The target is competence protein ComFB from Bacillota.

Target sequence: MGLLNENITKEEQNEMILANTAEELVIMTVNEVISKIDMCSCDICKLNACAIALNKLEPHYVTTTRGKLLAKIITEKMNYHTEVLVEVTKALLAVKENPLH

Starting nanobody, numbered sequentially rather than by an antibody scheme: QVQLVESGGGLVQAGGSLRLSCAASGYTSSILLMGWFRQAPGKEREGVAAMIILVELTLYADSVKGRFTISRDKGKNTVYLQMDSLKPEDTATYYCAALSRDSDLKFYDHWGQGTQVTVSS

Computed backbone of the complex, before any changes:
Amino acid sequence: MGLLNENITKEEQNEMILANTAEELVIMTVNEVISKIDMCSCDICKLNACAIALNKLEPHYVTTTRGKLLAKIITEKMNYHTEVLVEVTKALLAVKENPLH
Amino acid sequence: QVQLVESGGGLVQAGGSLRLSCAASGYTSSILLMGWFRQAPGKEREGVAAMIILVELTLYADSVKGRFTISRDKGKNTVYLQMDSLKPEDTATYYCAALSRDSDLKFYDHWGQGTQVTVSS
């Protein structure tokens, strides 16, 4: 009996997920920007900034792994990425001026 | 009020280089983002490059990555667009734009008058 490659590429298929691809981009952007600002970089400050930014951004929910890949292409286009960078920077400056810890 | 003045446009052969400058004046301390847009005749204006001024993080349109570089002069609130390996499809009017920290994040709220870049084949 040979190997069971008949499972067909389930991993290449549409694994069922529920994800907002904006979250990944926002988290990456907060981590990048906060390292360049003189402020507290604890998890509370980072998460508060993520929440502030995400609440001002258009969400991009997907339900499959393929859909996540396609949405990532869209969310990495310059216009959306610029919007994320702006909102993250504004959120971090707001947290810097009024940290909640 | 912020004013933006572009310079450095011109005619260049394919494969050549140009450097655009955008000088900001006025209430420049409120500027969060500066960027470059371009518009060819009959086409919509498209973003080319942007920089968050405070942290100098940059973004590029896919069509110009590796060929264009946005940079700034920290002492003068001036941003530059170095355009290398120019192609005829880069021909357009190039606009500098700025977004103030307090404005609606969907629109750059200050625009320059534009400078023409023409790339001949």
């Amino acid at each position: 009996m040979g190997l069971l490659n008949e499972n067909i590429t389930k991993e290449e298929q549409n694994e069922m997920i529920l994800a907002n691809t904006a979250e990944e981009l926002v988290i990456m952007t907060v981590n990048e920007v906060i390292s360049k600002i003189d402020m507290c970089s604890c998890d509370i400050c980072k998460l508060n900034a993520c929440a502030i930014a995400l609440n001002k951004l258009e969400p991009h929910y997907v339900t499959t792994t393929r859909g996540k890949l396609l949405a990532k292409i869209i969310t990495e286009k310059m216009n959306y990425h610029t919007e994320v960078l702006v909102e993250v920077t504004k959120a971090l400056l707001a947290v810097k001026e009024n940290p909640l810890h | 009020q912020v004013q933006l003045v572009e310079s450095g446009g011109g005619l260049v052969q394919a494969g050549g280089s140009l450097r655009l400058s955008c000088a900001a004046s006025g209430y420049t301390s409120s500027i969060l983002l500066m960027g470059w847009f371009r518009q060819a005749p009959g086409k919509e204006r498209e973003g080319v490059a942007a920089m968050i001024i405070l942290v100098e993080l940059t973004l590029y349109a896919d069509s110009v990555k590796g060929r264009f570089t946005i940079s700034r002069d920290k002492g003068k609130n001036t941003v530059y667009l170095q355009m290398d390996s120019l192609k005829p499809e880069d021909t357009a009017t190039y606009y500098c734009a700025a977004l103030s920290r307090d404005s609606d994040l969907k629109f750059y709220d200050h625009w320059g008058q534009g400078t023409q870049v023409t790339v001949s084949s």

Every structure and every verdict on binding here comes from computational prediction, not measurement.

## Candidate 1: position 108

Mutating binder Tyr108 to Glu gives a large loss of predicted affinity. The tyrosine, in CDR3, only grazes target Thr82, yet with glutamate the nanobody can no longer be placed reliably on the target. So light a contact does not explain the loss; the ring may instead support the shape of CDR3. Tyr108 stays.

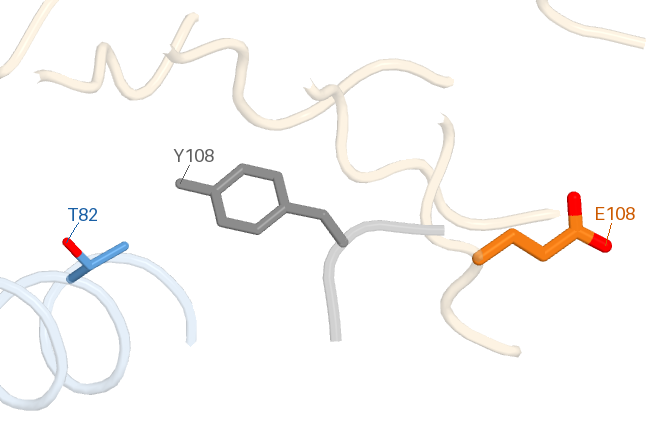
Tyr108 to Glu near target Thr82, overlaid on the earlier pose, with the old side chain gray, the new one orange and the target blue. Dashes in these pictures mark polar contacts in a single prediction; the text counts only contacts that most of the models share.

## Candidate 2: position 33

With the starting design as the baseline, Leu33 to Gln in CDR1 lowers predicted affinity. Leucine rests against target Thr82 and Val86. Glutamine touches target Leu85 and Val86 and hydrogen-bonds to Thr89 and the Leu85 backbone. The framework gains backbone hydrogen bonds to target Asn79, but nearby packing rearranges, with binder Ile52 leaving target Val86 and binder Leu54 leaving target Leu93. The new polar bonds apparently do not repay the disturbance of a nonpolar patch, and Leu33 stays.

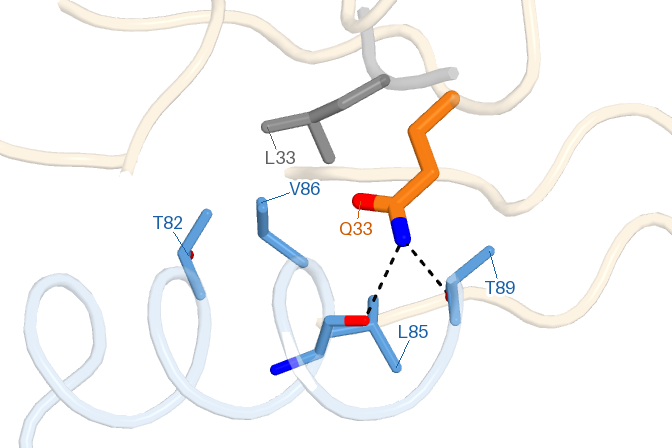
Leu33 to Gln among target Thr82, Leu85, Val86 and Thr89.

## Candidate 3: position 55

Against the starting design, Val55 to Thr in CDR2 is predicted to bind more strongly. Valine contacts target Lys36 and Ile37, whereas threonine keeps only Lys36, and the backbone of binder Ser103 loses its hydrogen bond to target Lys90. These contacts do not account for the gain. Threonine has nearly the shape of valine, and its hydroxyl may be more comfortable beside a charged lysine. This becomes the best design so far.

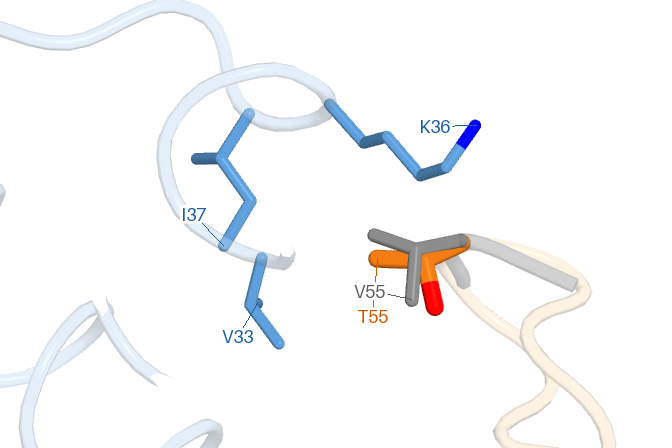
Val55 to Thr beside target Val33, Lys36 and Ile37.

## Candidate 4: positions 32, 59 and 108

Combining Leu32 to Val, Leu59 to Asn and Tyr108 to Trp brings a large loss of predicted affinity. Beforehand, Leu32 in CDR1 meets target Thr89 and Lys90, Leu59 in CDR2 lies against target His81, Thr82 and Leu85, and binder Tyr108 brushes that same threonine. Afterwards no dependable binding arrangement emerges. Lost nonpolar packing is a plausible cause, but no single mutation can be blamed, and none is kept.

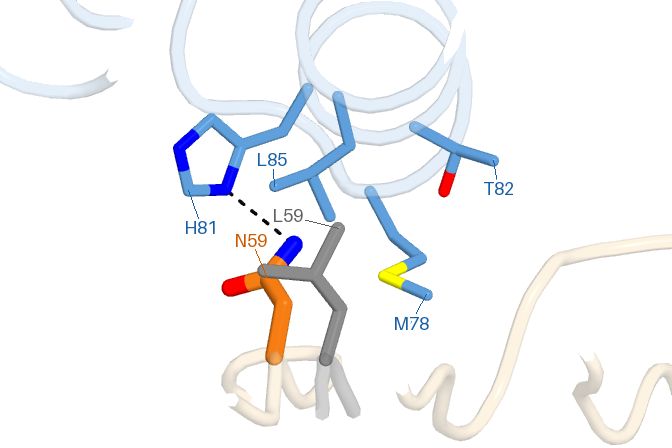
Leu59 to Asn with target Met78, His81, Thr82 and Leu85.

## Candidate 5: positions 50, 57 and 101

Relative to the best design so far, Ala50 to Pro, Leu57 to Pro and Arg101 to Lys sharply lower predicted affinity. In CDR2, Ala50 skims target Met78 and Thr82, while Leu57 nestles among target Glu32, Val33, Lys36 and Leu85. Arg101 in CDR3 contacts target Leu93 and forms a salt bridge with target Glu97. The mutant has no trustworthy placement and is dropped. Proline restricts the backbone and lacks an amide hydrogen, so it may distort CDR2.

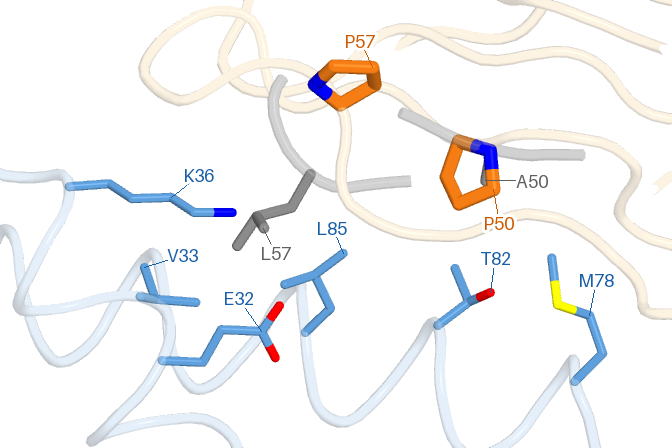
Leu57 to Pro and Ala50 to Pro with target Glu32, Val33, Lys36, Met78, Thr82 and Leu85.

## Candidate 6: position 54

Compared with the best design so far, Leu54 to Ile is about equivalent in predicted binding. This CDR2 side chain keeps target Leu93 and exchanges target Ile37 for Thr89, while binder Lys106 gains a salt bridge to target Glu87. Either hydrophobic isomer seems to serve. The mutation is not adopted here.

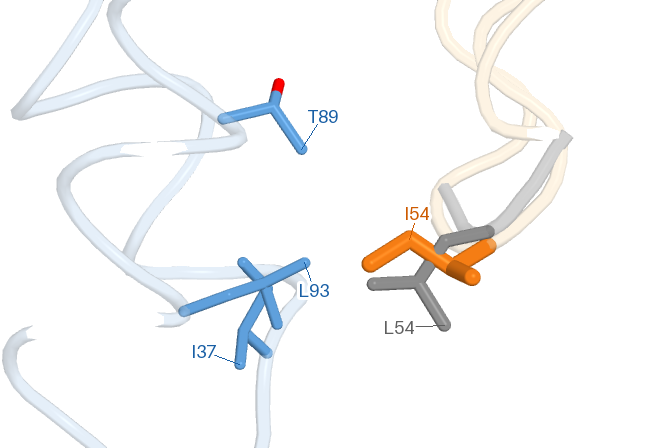
Leu54 to Ile beside target Ile37, Thr89 and Leu93.

## Candidate 7: position 104

Mutating Asp104 to Pro leaves predicted affinity about level. Neither residue makes a lasting contact with the target, and this part of CDR3 appears to tolerate both the loss of a charge and a stiffer backbone. The best design so far is unchanged.

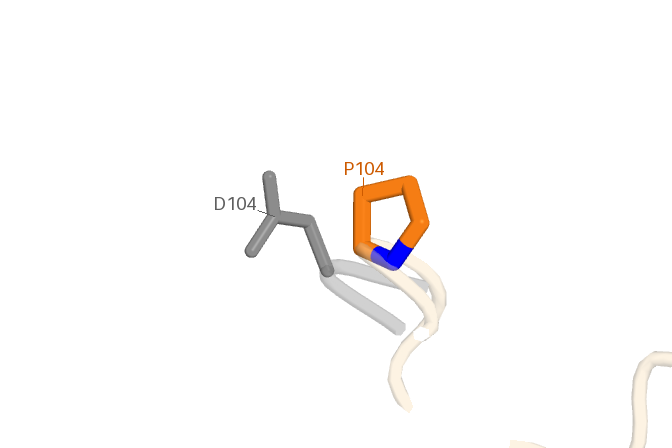
Asp104 to Pro, with no target residue near enough to show.

## Candidate 8: positions 54, 59 and 108

With the best design so far as the baseline, Leu54 to Gln, Leu59 to Phe and Tyr108 to Asp greatly reduce predicted affinity. The leucines had covered target Ile37 and Leu93 (position 54) and His81, Thr82 and Leu85 (position 59); now the complex cannot be modelled with confidence. Candidate 1 makes the acid at binder position 108 a suspect, although the other mutations may contribute. All are discarded.

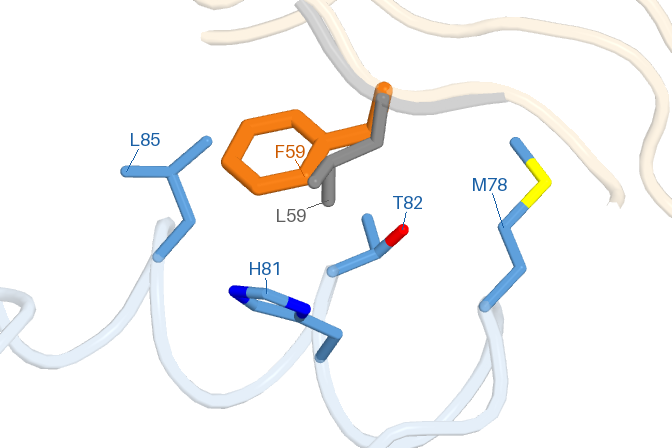
Leu59 to Phe, overlaid on the earlier pose, with target Met78, His81, Thr82 and Leu85.

## Candidate 9: positions 57, 101 and 104

Against the best design so far, Leu57 to Ile, Arg101 to Leu and Asp104 to Pro give stronger predicted binding. Binder Ile57 keeps the same target partners: Glu32, Val33, Lys36 and Leu85. Leu101 gives up the salt bridge to target Glu97 and only brushes target Lys90 and Leu93, while Pro104 has no steady partner. Binder Leu33 also loses target Val86.

The contacts offer no clear reason for the gain, though the salt bridge is evidently dispensable here. Proline alone was neutral, which points to the other mutations or to the combination. All three are carried forward.

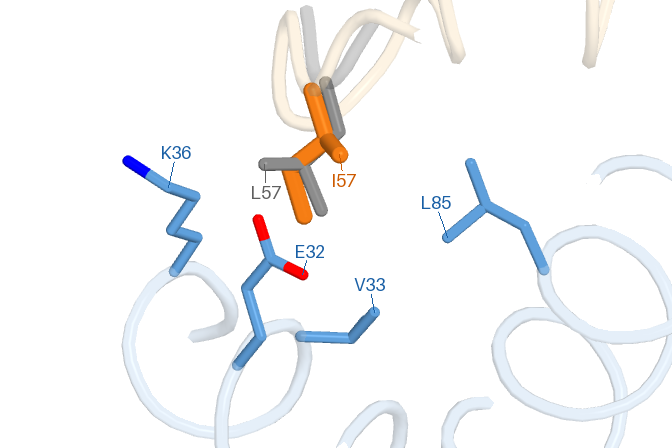
Leu57 to Ile among target Glu32, Val33, Lys36 and Leu85.

## Candidate 10: positions 54, 55 and 101

Together, Leu54 to Arg, Thr55 to Ile and Leu101 to Ser produce a loss of predicted affinity. Arg54 holds neither of the leucine's target partners, Ile37 and Leu93. Ile55 still meets target Lys36, and Ser101 retains only a light touch on target Lys90. Lost hydrophobic packing at position 54 is a likely cost, as is removal of the hydroxyl introduced in candidate 3. The set is rejected.

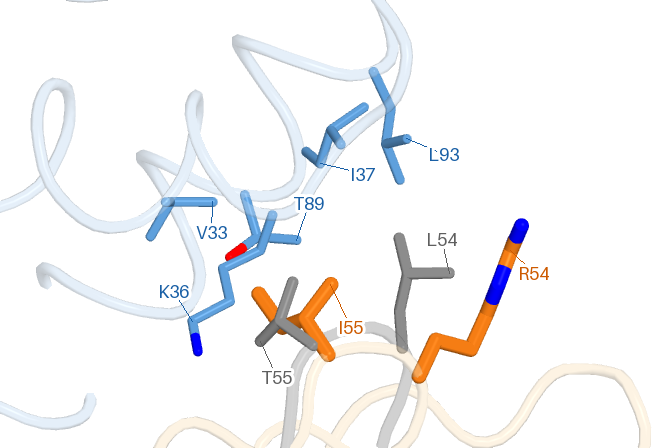
Thr55 to Ile and Leu54 to Arg with target Val33, Lys36, Ile37, Thr89 and Leu93.

## Candidate 11: positions 33, 50 and 105

Relative to the best design so far, Leu33 to Tyr, Ala50 to Phe and Leu105 to Glu lower predicted affinity steeply. Binder position 33 shifts from target Thr82 to Val86, Phe50 presses more fully on target Met78 and Thr82, and position 105 in CDR3 still just grazes target Lys90. Binder Phe107 gains target Glu83, but Leu54 loses target Leu93. The added rings may crowd the interface and displace its other parts. None is kept.

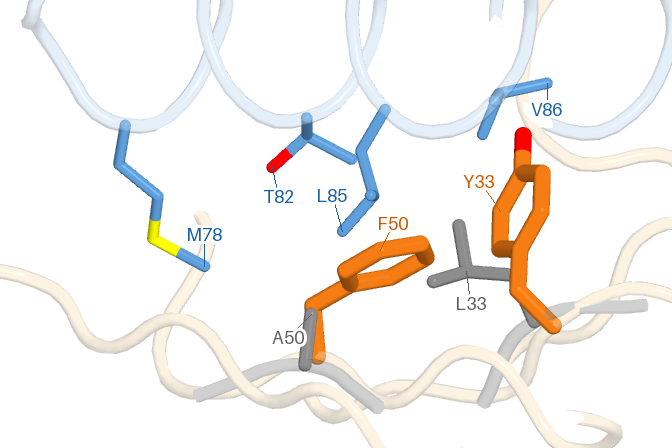
Ala50 to Phe and Leu33 to Tyr with target Met78, Thr82, Leu85 and Val86.

## Candidate 12: positions 33, 50, 54 and 101

Compared with the best design so far, Leu33 to Phe, Ala50 to Pro, Leu54 to Glu and Leu101 to Ser give far weaker predicted binding. Phe33 moves from target Thr82 to Leu85, Val86 and Thr89, and Pro50 settles against target Met78 and Thr82. However, Glu54 and Ser101 keep no steady contact, binder Ile57 loses target Leu85, and binder Leu59 trades target Thr82 for Met78. New packing seems to come at the expense of more useful packing, and the set is dropped.

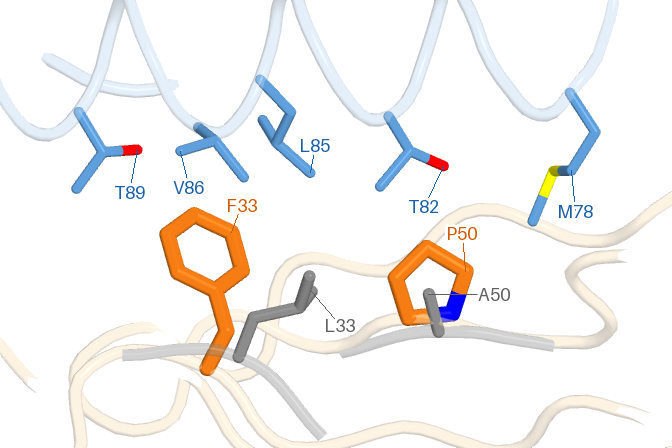
Leu33 to Phe and Ala50 to Pro with target Met78, Thr82, Leu85, Val86 and Thr89.

## Candidate 13: position 28

Mutating Thr28 to Val in CDR1 yields roughly equal predicted affinity. Neither side chain engages the target consistently, which probably explains why exchanging a hydroxyl for a methyl matters little. Thr28 stays.

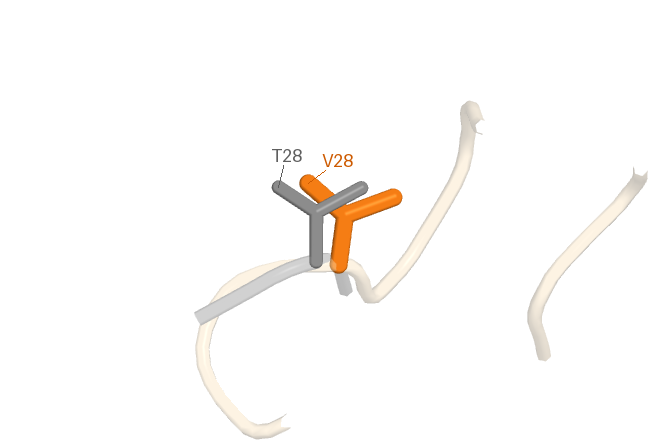
Thr28 to Val, with no target residue close enough to draw.

## Candidate 14: positions 32, 54, 57 and 59

With the best design so far as the baseline, Leu32 to Ile, Leu54 to Asn, Ile57 to Val and Leu59 to Pro greatly lower predicted affinity. Ile32 loses target Lys90, and Asn54 exchanges target Ile37 and Leu93 for glancing contact with Lys36 and Thr89. Val57 no longer reaches target Glu32 or Val33, and Pro59 loses target His81 and Thr82. Neighbouring residues gain some packing, apparently too little to offset this thinning of the interface. All four are discarded.

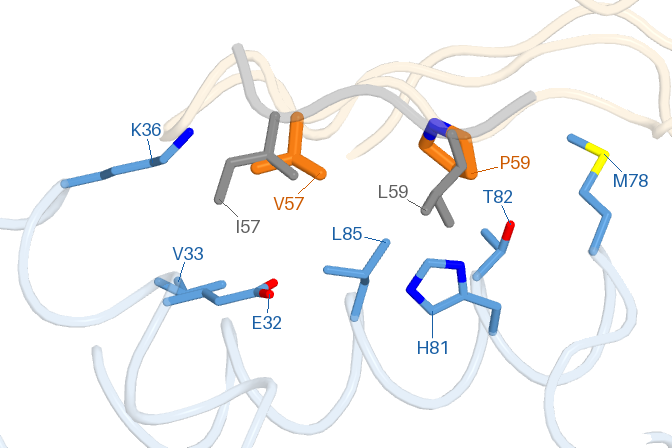
Ile57 to Val and Leu59 to Pro with target Glu32, Val33, Lys36, His81, Thr82 and Leu85.

## Candidate 15: positions 54, 103, 105 and 106

Against the best design so far, Leu54 to Ile, Ser103 to Asn, Leu105 to Thr and Lys106 to Ala give stronger predicted binding. Ile54 keeps target Leu93 but not Ile37. In CDR3, the backbone at position 103 hydrogen-bonds to target Lys90 both before and after, the bond lost in candidate 3 having returned. Thr105 adds its own backbone bond to that lysine, which leucine only brushed. Binder Lys106 had contacted target Lys56, Glu83 and Glu87 and bonded to the Lys56 backbone; alanine lies against target Glu83, Val86 and Glu87.

Smaller side chains may let CDR3 settle closer to the target helix. Ile54 alone was neutral earlier, suggesting that the gain involves CDR3, but no mutation there is isolated. All four are carried forward.

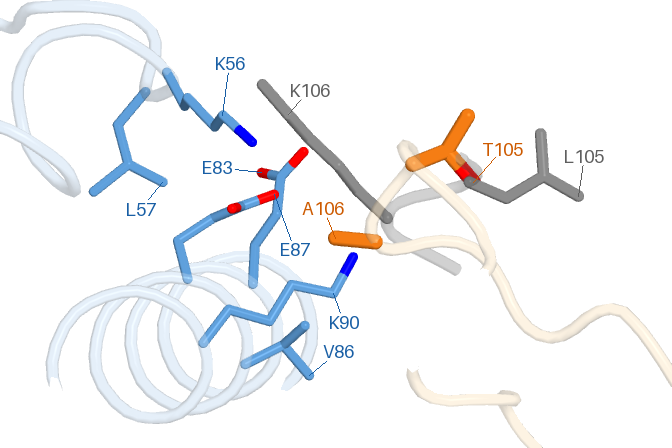
Lys106 to Ala and Leu105 to Thr with target Lys56, Glu83, Val86, Glu87 and Lys90.

## Candidate 16: position 100

Mutating Ser100 to Leu in CDR3 leaves predicted affinity about the same. Neither residue has a persistent target contact, so the extra hydrophobic surface presumably finds nothing on the target to cover. Ser100 stays.

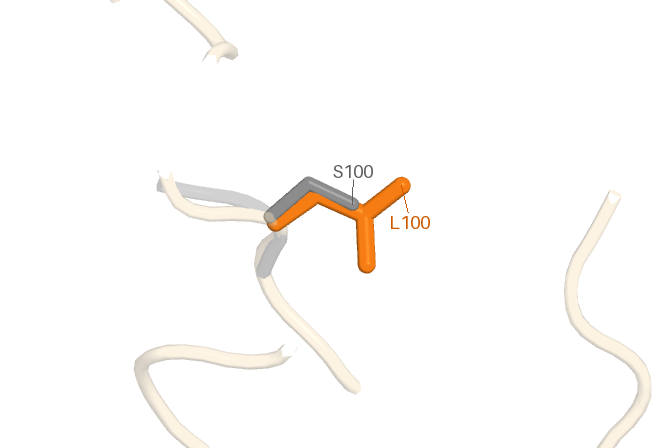
Ser100 to Leu, with no target residue within drawing range.

## Candidate 17: positions 50, 54 and 57

Relative to the best design so far, Ala50 to Arg, Ile54 to Trp and Ile57 to Gln sharply reduce predicted affinity. The alanine had skimmed target Met78 and Thr82, Ile54 had met target Leu93, and Ile57 had sat among target Glu32, Val33, Lys36 and Leu85. No reliable complex forms in the prediction. Added bulk and polarity may both spoil the fit of CDR2, and the set is rejected.

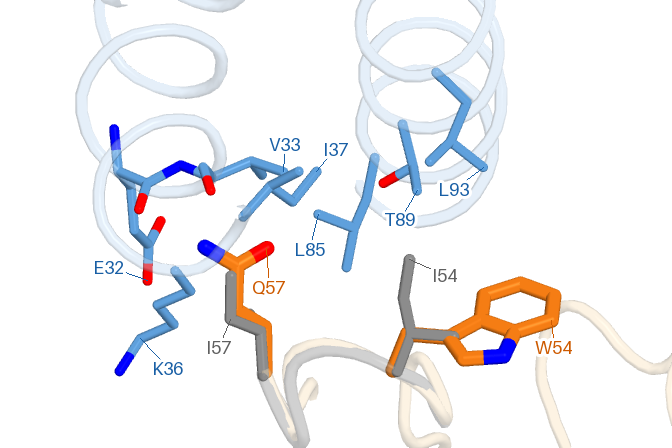
Ile57 to Gln and Ile54 to Trp, overlaid on the earlier pose, with target Glu32, Val33, Lys36, Ile37, Leu85, Thr89 and Leu93.

## Candidate 18: position 108

Compared with the best design so far, Tyr108 to Gly is predicted to bind far more weakly. The tyrosine still only grazes target Thr82, yet without it the nanobody's placement becomes uncertain. Because glycine, like glutamate, causes a large loss on its own, the missing tyrosine is a likelier cause than added charge. Tyr108 stays.

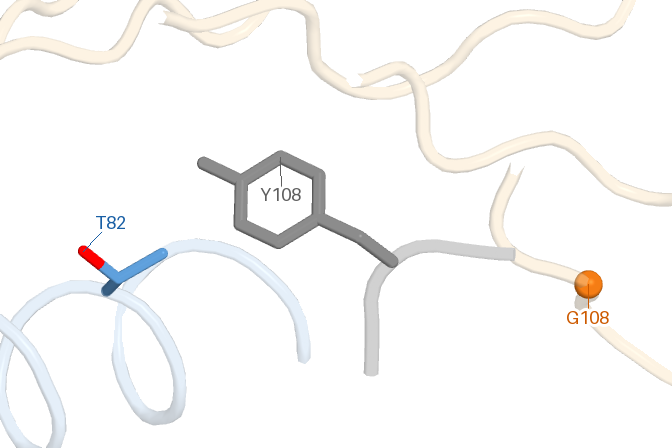
Tyr108 to Gly near target Thr82, overlaid on the earlier pose.

## The resulting design

Candidate 15 is the best overall and is predicted to bind far better than the start. It carries Leu54 to Ile, Val55 to Thr, Leu57 to Ile, Arg101 to Leu, Ser103 to Asn, Asp104 to Pro, Leu105 to Thr and Lys106 to Ala.

Final sequence: QVQLVESGGGLVQAGGSLRLSCAASGYTSSILLMGWFRQAPGKEREGVAAMIIITEITLYADSVKGRFTISRDKGKNTVYLQMDSLKPEDTATYYCAALSLDNPTAFYDHWGQGTQVTVSS

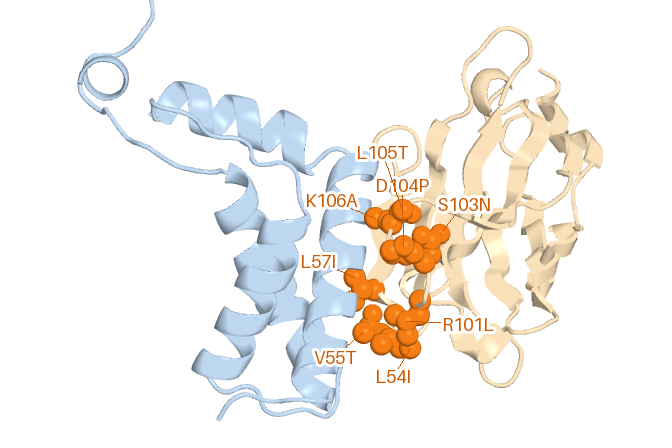
The final complex, with the target pale blue, the binder pale orange and side chains that differ from the start as orange spheres.

## What ComFB wants from a binder

The predictions favor medium-sized aliphatic side chains against the target's helices. Binder Leu33, Ile52, Leu59 and Leu99 cover the patch formed by target His81, Thr82, Leu85 and Val86, and binder Leu32 meets target Lys90. Binder Ile57 spans target Glu32, Val33, Lys36 and Leu85, while position 54 takes leucine or isoleucine against target Leu93.

Around this core, they favor threonine at binder position 55 beside target Lys36. The preferred CDR3 offers backbone hydrogen bonds from positions 103 and 105 to target Lys90 and places a small residue at 106 against target Glu83, Val86 and Glu87. It also retains Tyr108, despite that residue's slight contact. Binder positions 28, 100 and 104 tolerate the substitutions tried.

The predictions argue most directly against replacing Tyr108 or putting glutamine at binder position 33. With less certainty, since these mutations come only in groups, they also disfavor aromatic rings at 33, larger residues or proline at 50, polar, charged or very bulky residues at 54, shorter or polar residues at 57, and replacement of Leu59.